Interviewer: The target is a sigma-70 family RNA polymerase sigma factor from Actinomycetes: MDDWFAAQVEQHGPDIHAYLSRRTAGGVADDLLGDVWVAAYGGRSGFDPDLGTPRAWLFGVARHVLHGYYRKHRLRSTMARVIGIDRPVDETAAIDSRLDAAALAPQLRTGLRALPAAERELLLLVAWENLSPTEAAQVLGIPAGTARSRLHRARQRMDERLSGSAQVEDETTRQEADR

The starting nanobody, numbered sequentially along its chain, is: QVQLVESGGGLVQAGGSLRLSCAASGNIFFFAVMGWYRQTPGSQRELVATILSEGLTTAGNTNYVDSVKGRFTISGDNAKNTVYLQMSSLKPEDTAVYYCNLINLDIIYDEDINYWGQGTQVTVSS

Predicted complex (target, then binder):
């Protein structure tokens, strides 16, 4: 194992593990993390620093490994479960207790399920995995401008689904460049 | 396996300020929805403020019960897995045990995992 690769494993390993853990169950993430390291080491000569960051490259490997796991085990992907293709949408989540965290969580999940799959995956890479929009674009293999516009649209759709307060109207434009 | 630890409570004179902190620890941590609640003896736990995880919306990600608007501010620090409640212009009726609540979305099993802290006492003397 070369020194550069070992440094990437040490620096980004916890974040890759968390990414896998959020999308698997029952200790599967530990096994997949090993598979990520095997695949990344074998493909390390394909990393191009002019095309992106090592962090985003490793997340790309992790995404590939995760999707391969779903195919091998005949599971619906985490994305299919999040979009609710074969799962009932809980449309009875209470709106009248909108400030209560217990009522907000179902509304948030319902909103995420209603996003187009491409928008949801991008949104979660940015919001949960703390990738920049440019890094998330690298992970997904899309242009950075496309990623920024999809992210903006995803956030607008989330605002609409969680709206019921005046703050939505006042805040729609101020944060679109940050994340 | 997420644990929440509140701190920053105490005794303060009316008109004073306190800052509550809620530190989350565990293997898999991120904010989906977090709230601060408070409870007096003999009453139900009541909501004070909520915050959504940053980056999911373009709008503001915080909400407050009317009785604390303009006096309390909820904020988060994703890098430190910490959420705060800045309390200003405190009144005797703000006296309560304050609890933080964190909900992770379980997008695999379509269940939300709900965590509560043990609470921190805030006492506002007149």
């Amino acid at each position: 194992m070369d020194d550069w690769f070992a440094a990437q494993v040490e620096q980004h390993g916890p974040d890759i593990h968390a990414y896998l853990s959020r999308r698997t169950a029952g200790g599967v993430a530990d096994d997949l993390l090993g598979d990520v390291w095997v695949a990344a080491y074998g493909g390390r000569s394909g990393f191009d620093p002019d095309l992106g960051t090592p962090r985003a490259w490793l997340f790309g490997v992790a995404r590939h490994v995760l999707h391969g796991y779903y195919r091998k085990h005949r599971l619906r992907s985490t994305m299919a479960r999040v979009i609710g293709i074969d799962r009932p949408v809980d449309e009875t989540a209470a709106i009248d207790s909108r400030l209560d965290a217990a009522a907000l969580a179902p509304q948030l999940r319902t909103g995420l399920r209603a996003l187009p799959a491409a928008e949801r995956e991008l949104l979660l890479l940015v919001a949960w995995e703390n990738l920049s929009p440019t890094e998330a674009a690298q992970v997904l293999g899309i242009p950075a401008g496309t990623a920024r516009s999809r992210l903006h649209r995803a956030r607008q759709r989330m605002d609409e689904r969680l709206s019921g307060s005046a703050q939505v109207e006042d805040e729609t434009t101020r944060q679109e460049a940050d994340r | 396996q997420v644990q929440l630890v509140e701190s920053g409570g105490g005794l303060v004179q009316a008109g004073g300020s306190l800052r509550l902190s809620c530190a989350a620890s565990g293997n898999i941590f991120f904010f989906a929805v977090m709230g601060w609640y408070r409870q007096t003896p003999g009453s139900q736990r009541e909501l004070v403020a909520t915050i959504l995880s940053e980056g999911l919306t373009t709008a503001g990600n915080t909400n407050y019960v009317d009785s604390v608007k303009g006096r309390f501010t909820i904020s988060g620090d994703n890098a430190k897995n910490t959420v705060y409640l800045q309390m200003s212009s405190l009144k005797p009726e703000d006296t309560a045990v304050y609890y933080c609540n964190l909900i992770n979305l379980d997008i695999i099993y379509d269940e939300d995992i709900n965590y509560w802290g043990q609470g921190t006492q805030v006492t506002v003397s007149s």

Every structure and binding outcome here is a computational prediction, not a measurement.

True or false: compared with the starting design, T57W/T58E changes binding very little.

Designer: False; predicted binding deteriorates sharply. In the binder's CDR2, T57 rests against target M158, while T58 touches target R155 and hydrogen-bonds to D159. The variant cannot be placed reliably. Glutamate may repel D159, or tryptophan may be too bulky.

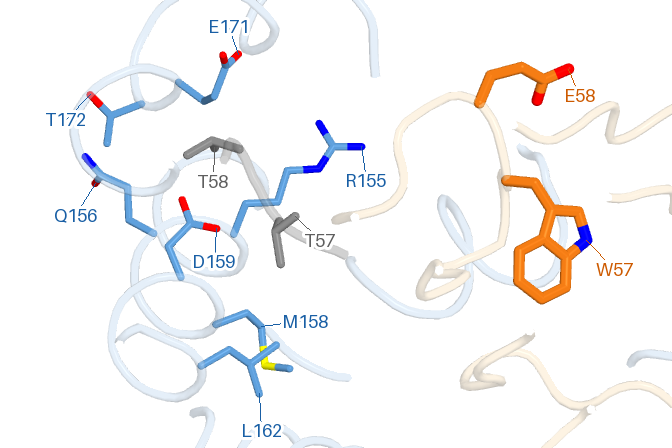
T57W/T58E overlaid on the earlier pose near target R155, M158 and D159, with old side chains gray, new ones orange and target residues blue. In every panel, a dashed line is a polar contact in that particular model; the text goes by what most predictions agree on, which may be fewer bonds.

Interviewer: Which better describes T58I/D110E: a stronger binder than the start, or a weaker one?

Designer: A much weaker one, by prediction, with no dependable pose. Isoleucine lacks the hydroxyl that T58 offers target D159. In CDR3, glutamate keeps D110's charge, but its length could disturb the salt bridges to target R109 and R113. Either substitution could be responsible.

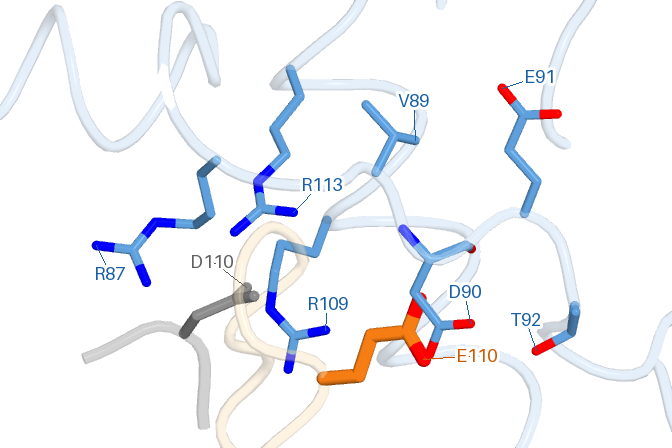
D110E overlaid on the earlier pose near target R87, R109 and R113.

Interviewer: So if I introduce T50I/A59L, does binding go down?

Designer: Yes, it is predicted to drop steeply. In CDR2, T50 sits against target A101, and A59's backbone hydrogen-bonds to target D159. Larger side chains may crowd these spots, though the variant's placement is too uncertain to tell.

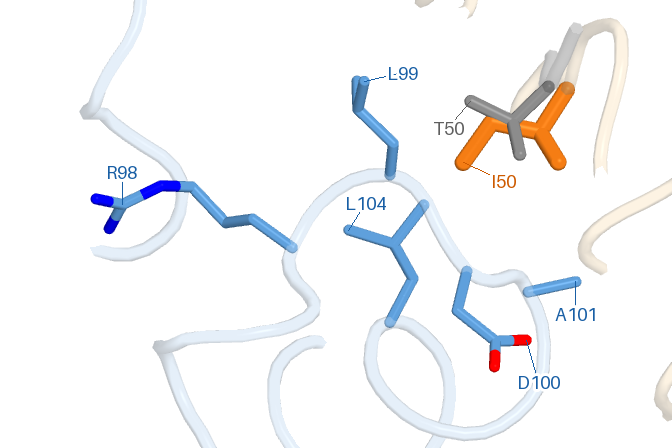
T50I overlaid on the earlier pose near target D100, A101 and L104.

Interviewer: Is L105P/D112Y predicted to bind more strongly?

Designer: No, it appears to bind more weakly, and its contacts are unresolved. In CDR3, L105 nestles against target A105, L108 and R109, and D112 forms a salt bridge with that arginine. Proline may distort the loop, while tyrosine removes the charge.

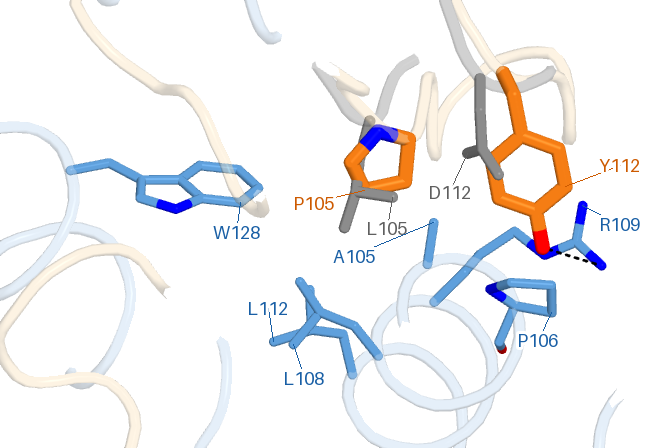
L105P/D112Y beside target A105, L108 and R109.

Interviewer: If F30G/D106N went into the binder, would the complex be more or less stable?

Designer: More stable in the model, making this the best design so far. In CDR1, F30 lies against target R22 and W128, whereas glycine only grazes target A18 and R22. In CDR3, D106 has no lasting partner, but asparagine hydrogen-bonds to the target backbone at S21 and T24. Binder A32 now reaches target W128, and binder I107 engages target R22 and R23. Removing the ring may let the loops settle, while the amide supplies a donor that aspartate lacks. Their contributions cannot be separated.

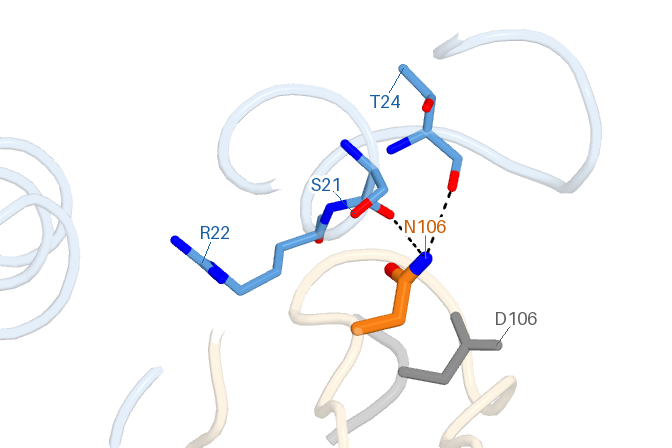
D106N beside target S21, R22 and T24.

Interviewer: With F30G/D106N carried forward, does L105W leave binding intact?

Designer: No, it impairs predicted binding. Tryptophan keeps leucine's contacts with target L108, R109 and W128, trading A105 for L112. However, binder A32 loses target W128, and binder N106 loses its bond to target S21. The larger ring may displace its neighbours.

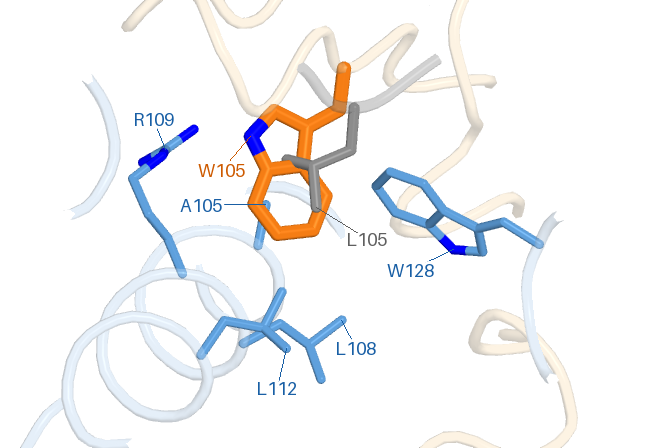
L105W among target L108, R109, L112 and W128.

Interviewer: True or false: compared with the best design so far, I108G changes binding very little.

Designer: True, as modelled, and it is not kept. This CDR3 isoleucine leans on target R23, and its backbone bonds to target R113. Glycine makes only glancing contacts, but binder Y109 picks up R23, which may compensate.

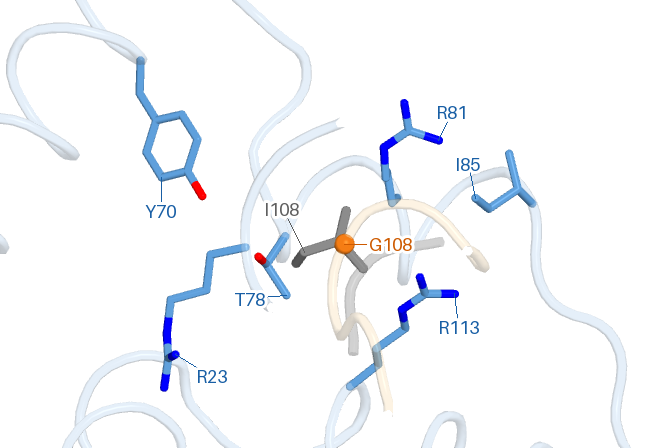
I108G near target R23, T78, R81 and R113.

Interviewer: Is L56S/D110P a stronger binder than the best design so far, or a weaker one?

Designer: A far weaker one in the prediction, which yields no trustworthy arrangement. L56 in CDR2 occupies a hydrophobic patch of target L108, L123 and A127, probably a poor home for small, polar serine. Proline also removes the charge that pairs D110 with target R109 and R113.

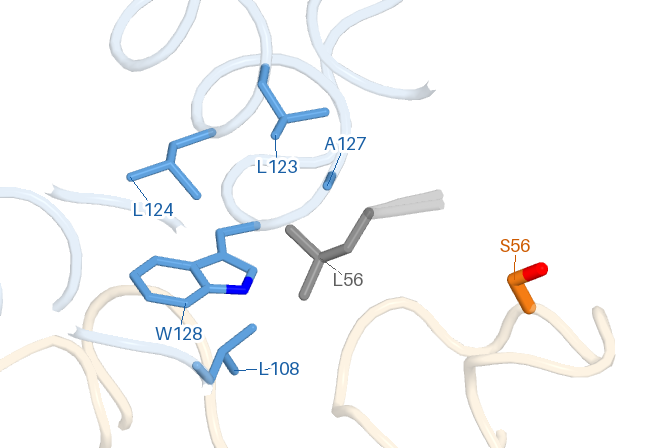
L56S overlaid on the earlier pose near target L108, L123 and A127.

Interviewer: So if I introduce L56Y alone, does binding go down?

Designer: Yes, computed binding drops. Tyrosine keeps target L108 and A127, loses L123, reaches L112 and hydrogen-bonds to W128. Meanwhile, binder A32 and S53 both lose their hold on W128. The patch seems to suit leucine better than a long ring with a polar tip.

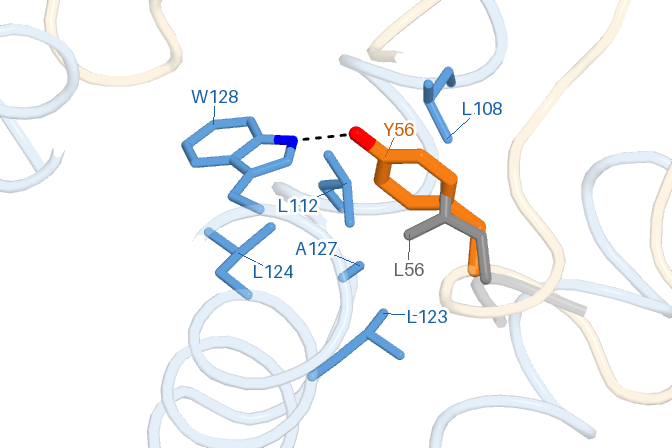
L56Y among target L108, L112, A127 and W128.

Interviewer: Is I28V predicted to bind more strongly?

Designer: No, it appears comparable, so isoleucine stays. Either residue at this CDR1 position merely brushes target P14 and A18, so trimming one carbon probably matters little.

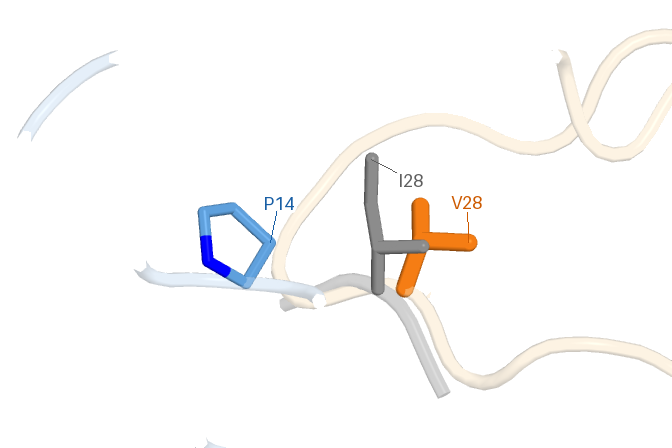
I28V near target P14.

Interviewer: If I108L went in, would the complex be more or less stable?

Designer: More stable, by prediction, and this becomes the best design so far. Leucine retains the contact with target R23 and the backbone bond to R113, and adds target Y70 and M79. Moving the side chain's branch outward plausibly fits these aromatic and nonpolar neighbours better. Elsewhere, binder L52 gains target L162, and binder S53 switches its hydrogen bond from target W128 to the A127 backbone.

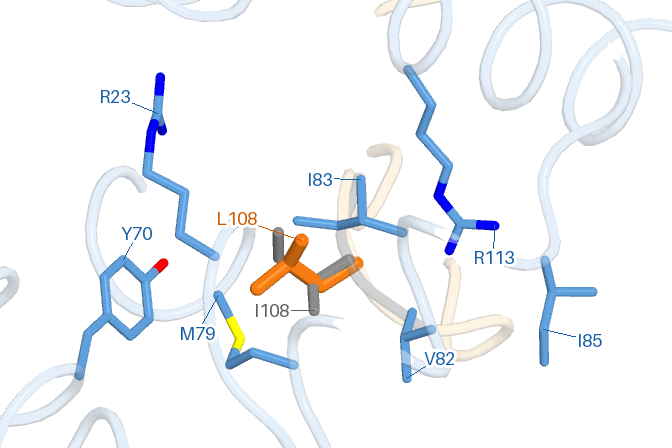
I108L beside target R23, Y70, M79 and R113.

Interviewer: Building on F30G/D106N/I108L, does T57L/T58S leave binding intact?

Designer: No, modelled binding suffers. Leucine keeps target M158 and adds D159. Serine preserves the hydrogen bonds to D159 but loses threonine's packing against target R155 and D159, presumably for want of a methyl group. This round alone cannot apportion the cost.

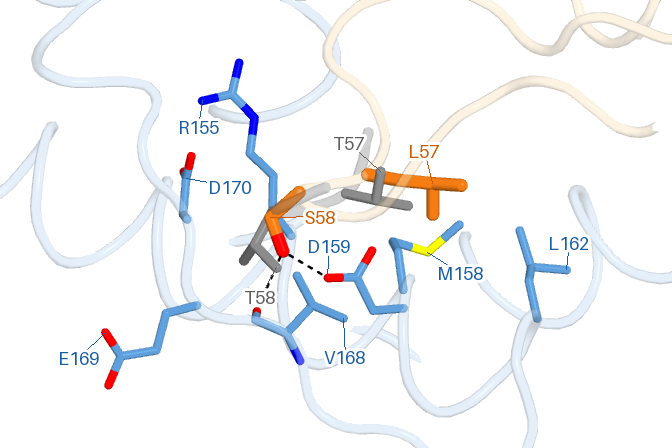
T57L/T58S beside target R155, M158 and D159.

Interviewer: True or false: L52V/T57L changes binding very little against the best design so far.

Designer: False; binding is expected to deteriorate. In CDR2, L52 touches target L104 and L162, while the shorter valine meets target L108 instead. L57 extends from target M158 to D159 and L162. Binder G30, A32 and S53 lose contacts, suggesting a wider shift.

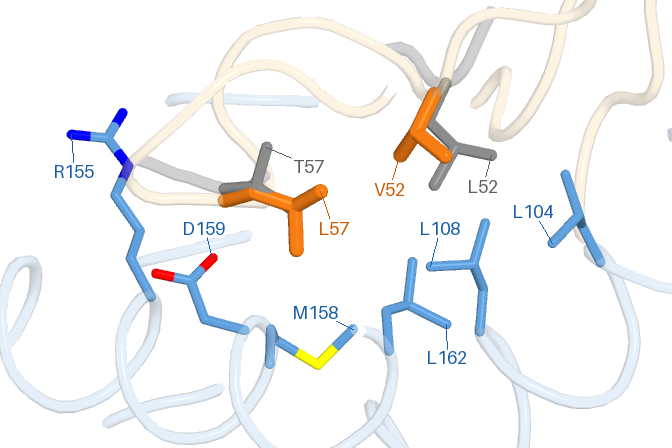
L52V/T57L among target L104, L108, M158 and L162.

Interviewer: Which better describes T57L by itself: stronger than the best design so far, or weaker?

Designer: Weaker, the prediction says. Leucine adds target D159 and L162 to threonine's contact with M158, but binder L52 loses L162 and binder G30 loses its backbone bond to target R22. Extra local packing may come at the expense of overall fit. T57L could therefore contribute to the losses in both preceding rounds.

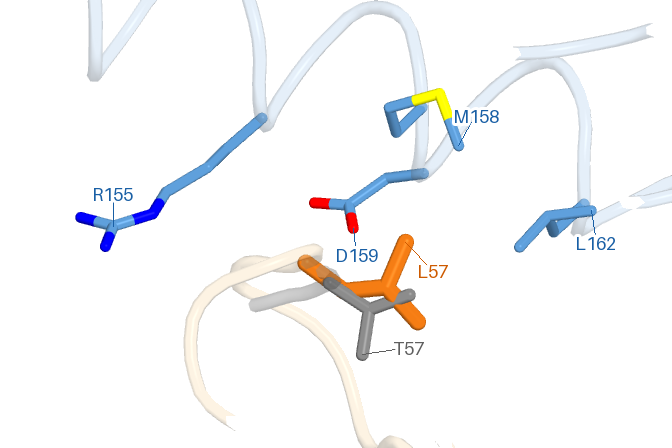
T57L beside target M158, D159 and L162.

Interviewer: So if I introduce D112G, does binding go down?

Designer: Yes, predicted binding falls a long way. The salt bridge to target R109 disappears, and glycine finds no stable partner. Binder G30, A32 and Y37 lose contacts too. The charge pair probably anchors CDR3, although glycine's flexibility could also hurt.

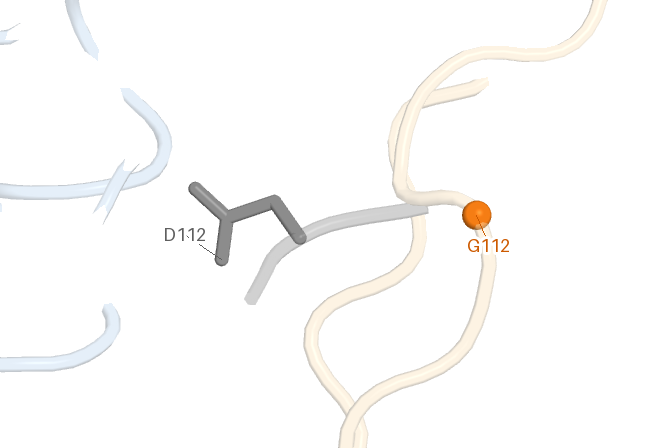
D112G with the old binder overlaid on the new pose, and no target residue close enough to draw.

Interviewer: Is Y109E predicted to bind more strongly?

Designer: No, it appears to bind more weakly. The CDR3 tyrosine covers target T24 and A25, while glutamate keeps only A25. Binder L108 picks up T24, but binder G30 and A32 lose contacts. A broad ring may suit this target loop better than a carboxylate.

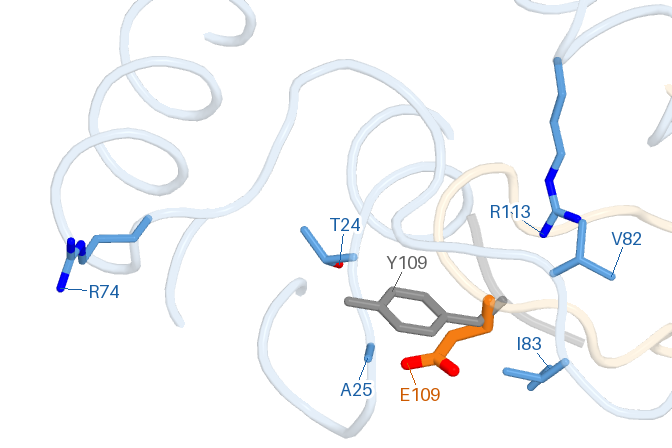
Y109E near target T24 and A25.

Interviewer: Which design is best overall?

Designer: F30G/D106N/I108L, predicted to bind far better than the start, with moderate confidence in its interface. Its sequence is: QVQLVESGGGLVQAGGSLRLSCAASGNIFGFAVMGWYRQTPGSQRELVATILSEGLTTAGNTNYVDSVKGRFTISGDNAKNTVYLQMSSLKPEDTAVYYCNLINLNILYDEDINYWGQGTQVTVSS

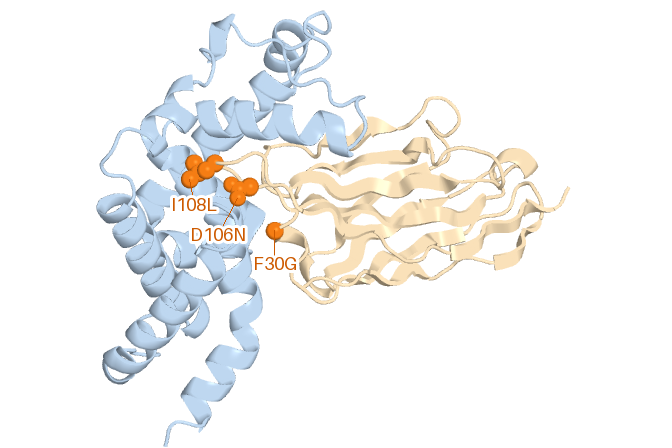
The final complex, with the target pale blue, the binder pale orange and side chains that differ from the start as orange spheres.

Interviewer: What does this target want from a binder?

Designer: The predictions favor medium-sized aliphatic side chains on its hydrophobic helices: binder L56 against target L108, L123 and A127, binder L105 against target A105, L108 and W128, and binder L108 against target Y70 and M79.

Around that packing, they favor an acid at binder 112 facing target R109, tyrosine at binder 109 over target T24 and A25, and compact threonine at binder 57 beside target M158. Binder G30 and N106 are favored as a pair, bonding to the target stretch from S21 to T24. Keeping binder L52, T58 and D110 looks sensible, though that evidence comes only from paired substitutions.

They argue against bulky rings at binder 56 and 105, leucine at 57, glutamate at 109 and, especially, replacing the aspartate at 112 with glycine. New local contacts are not enough: a side chain also has to let the surrounding loops sit well.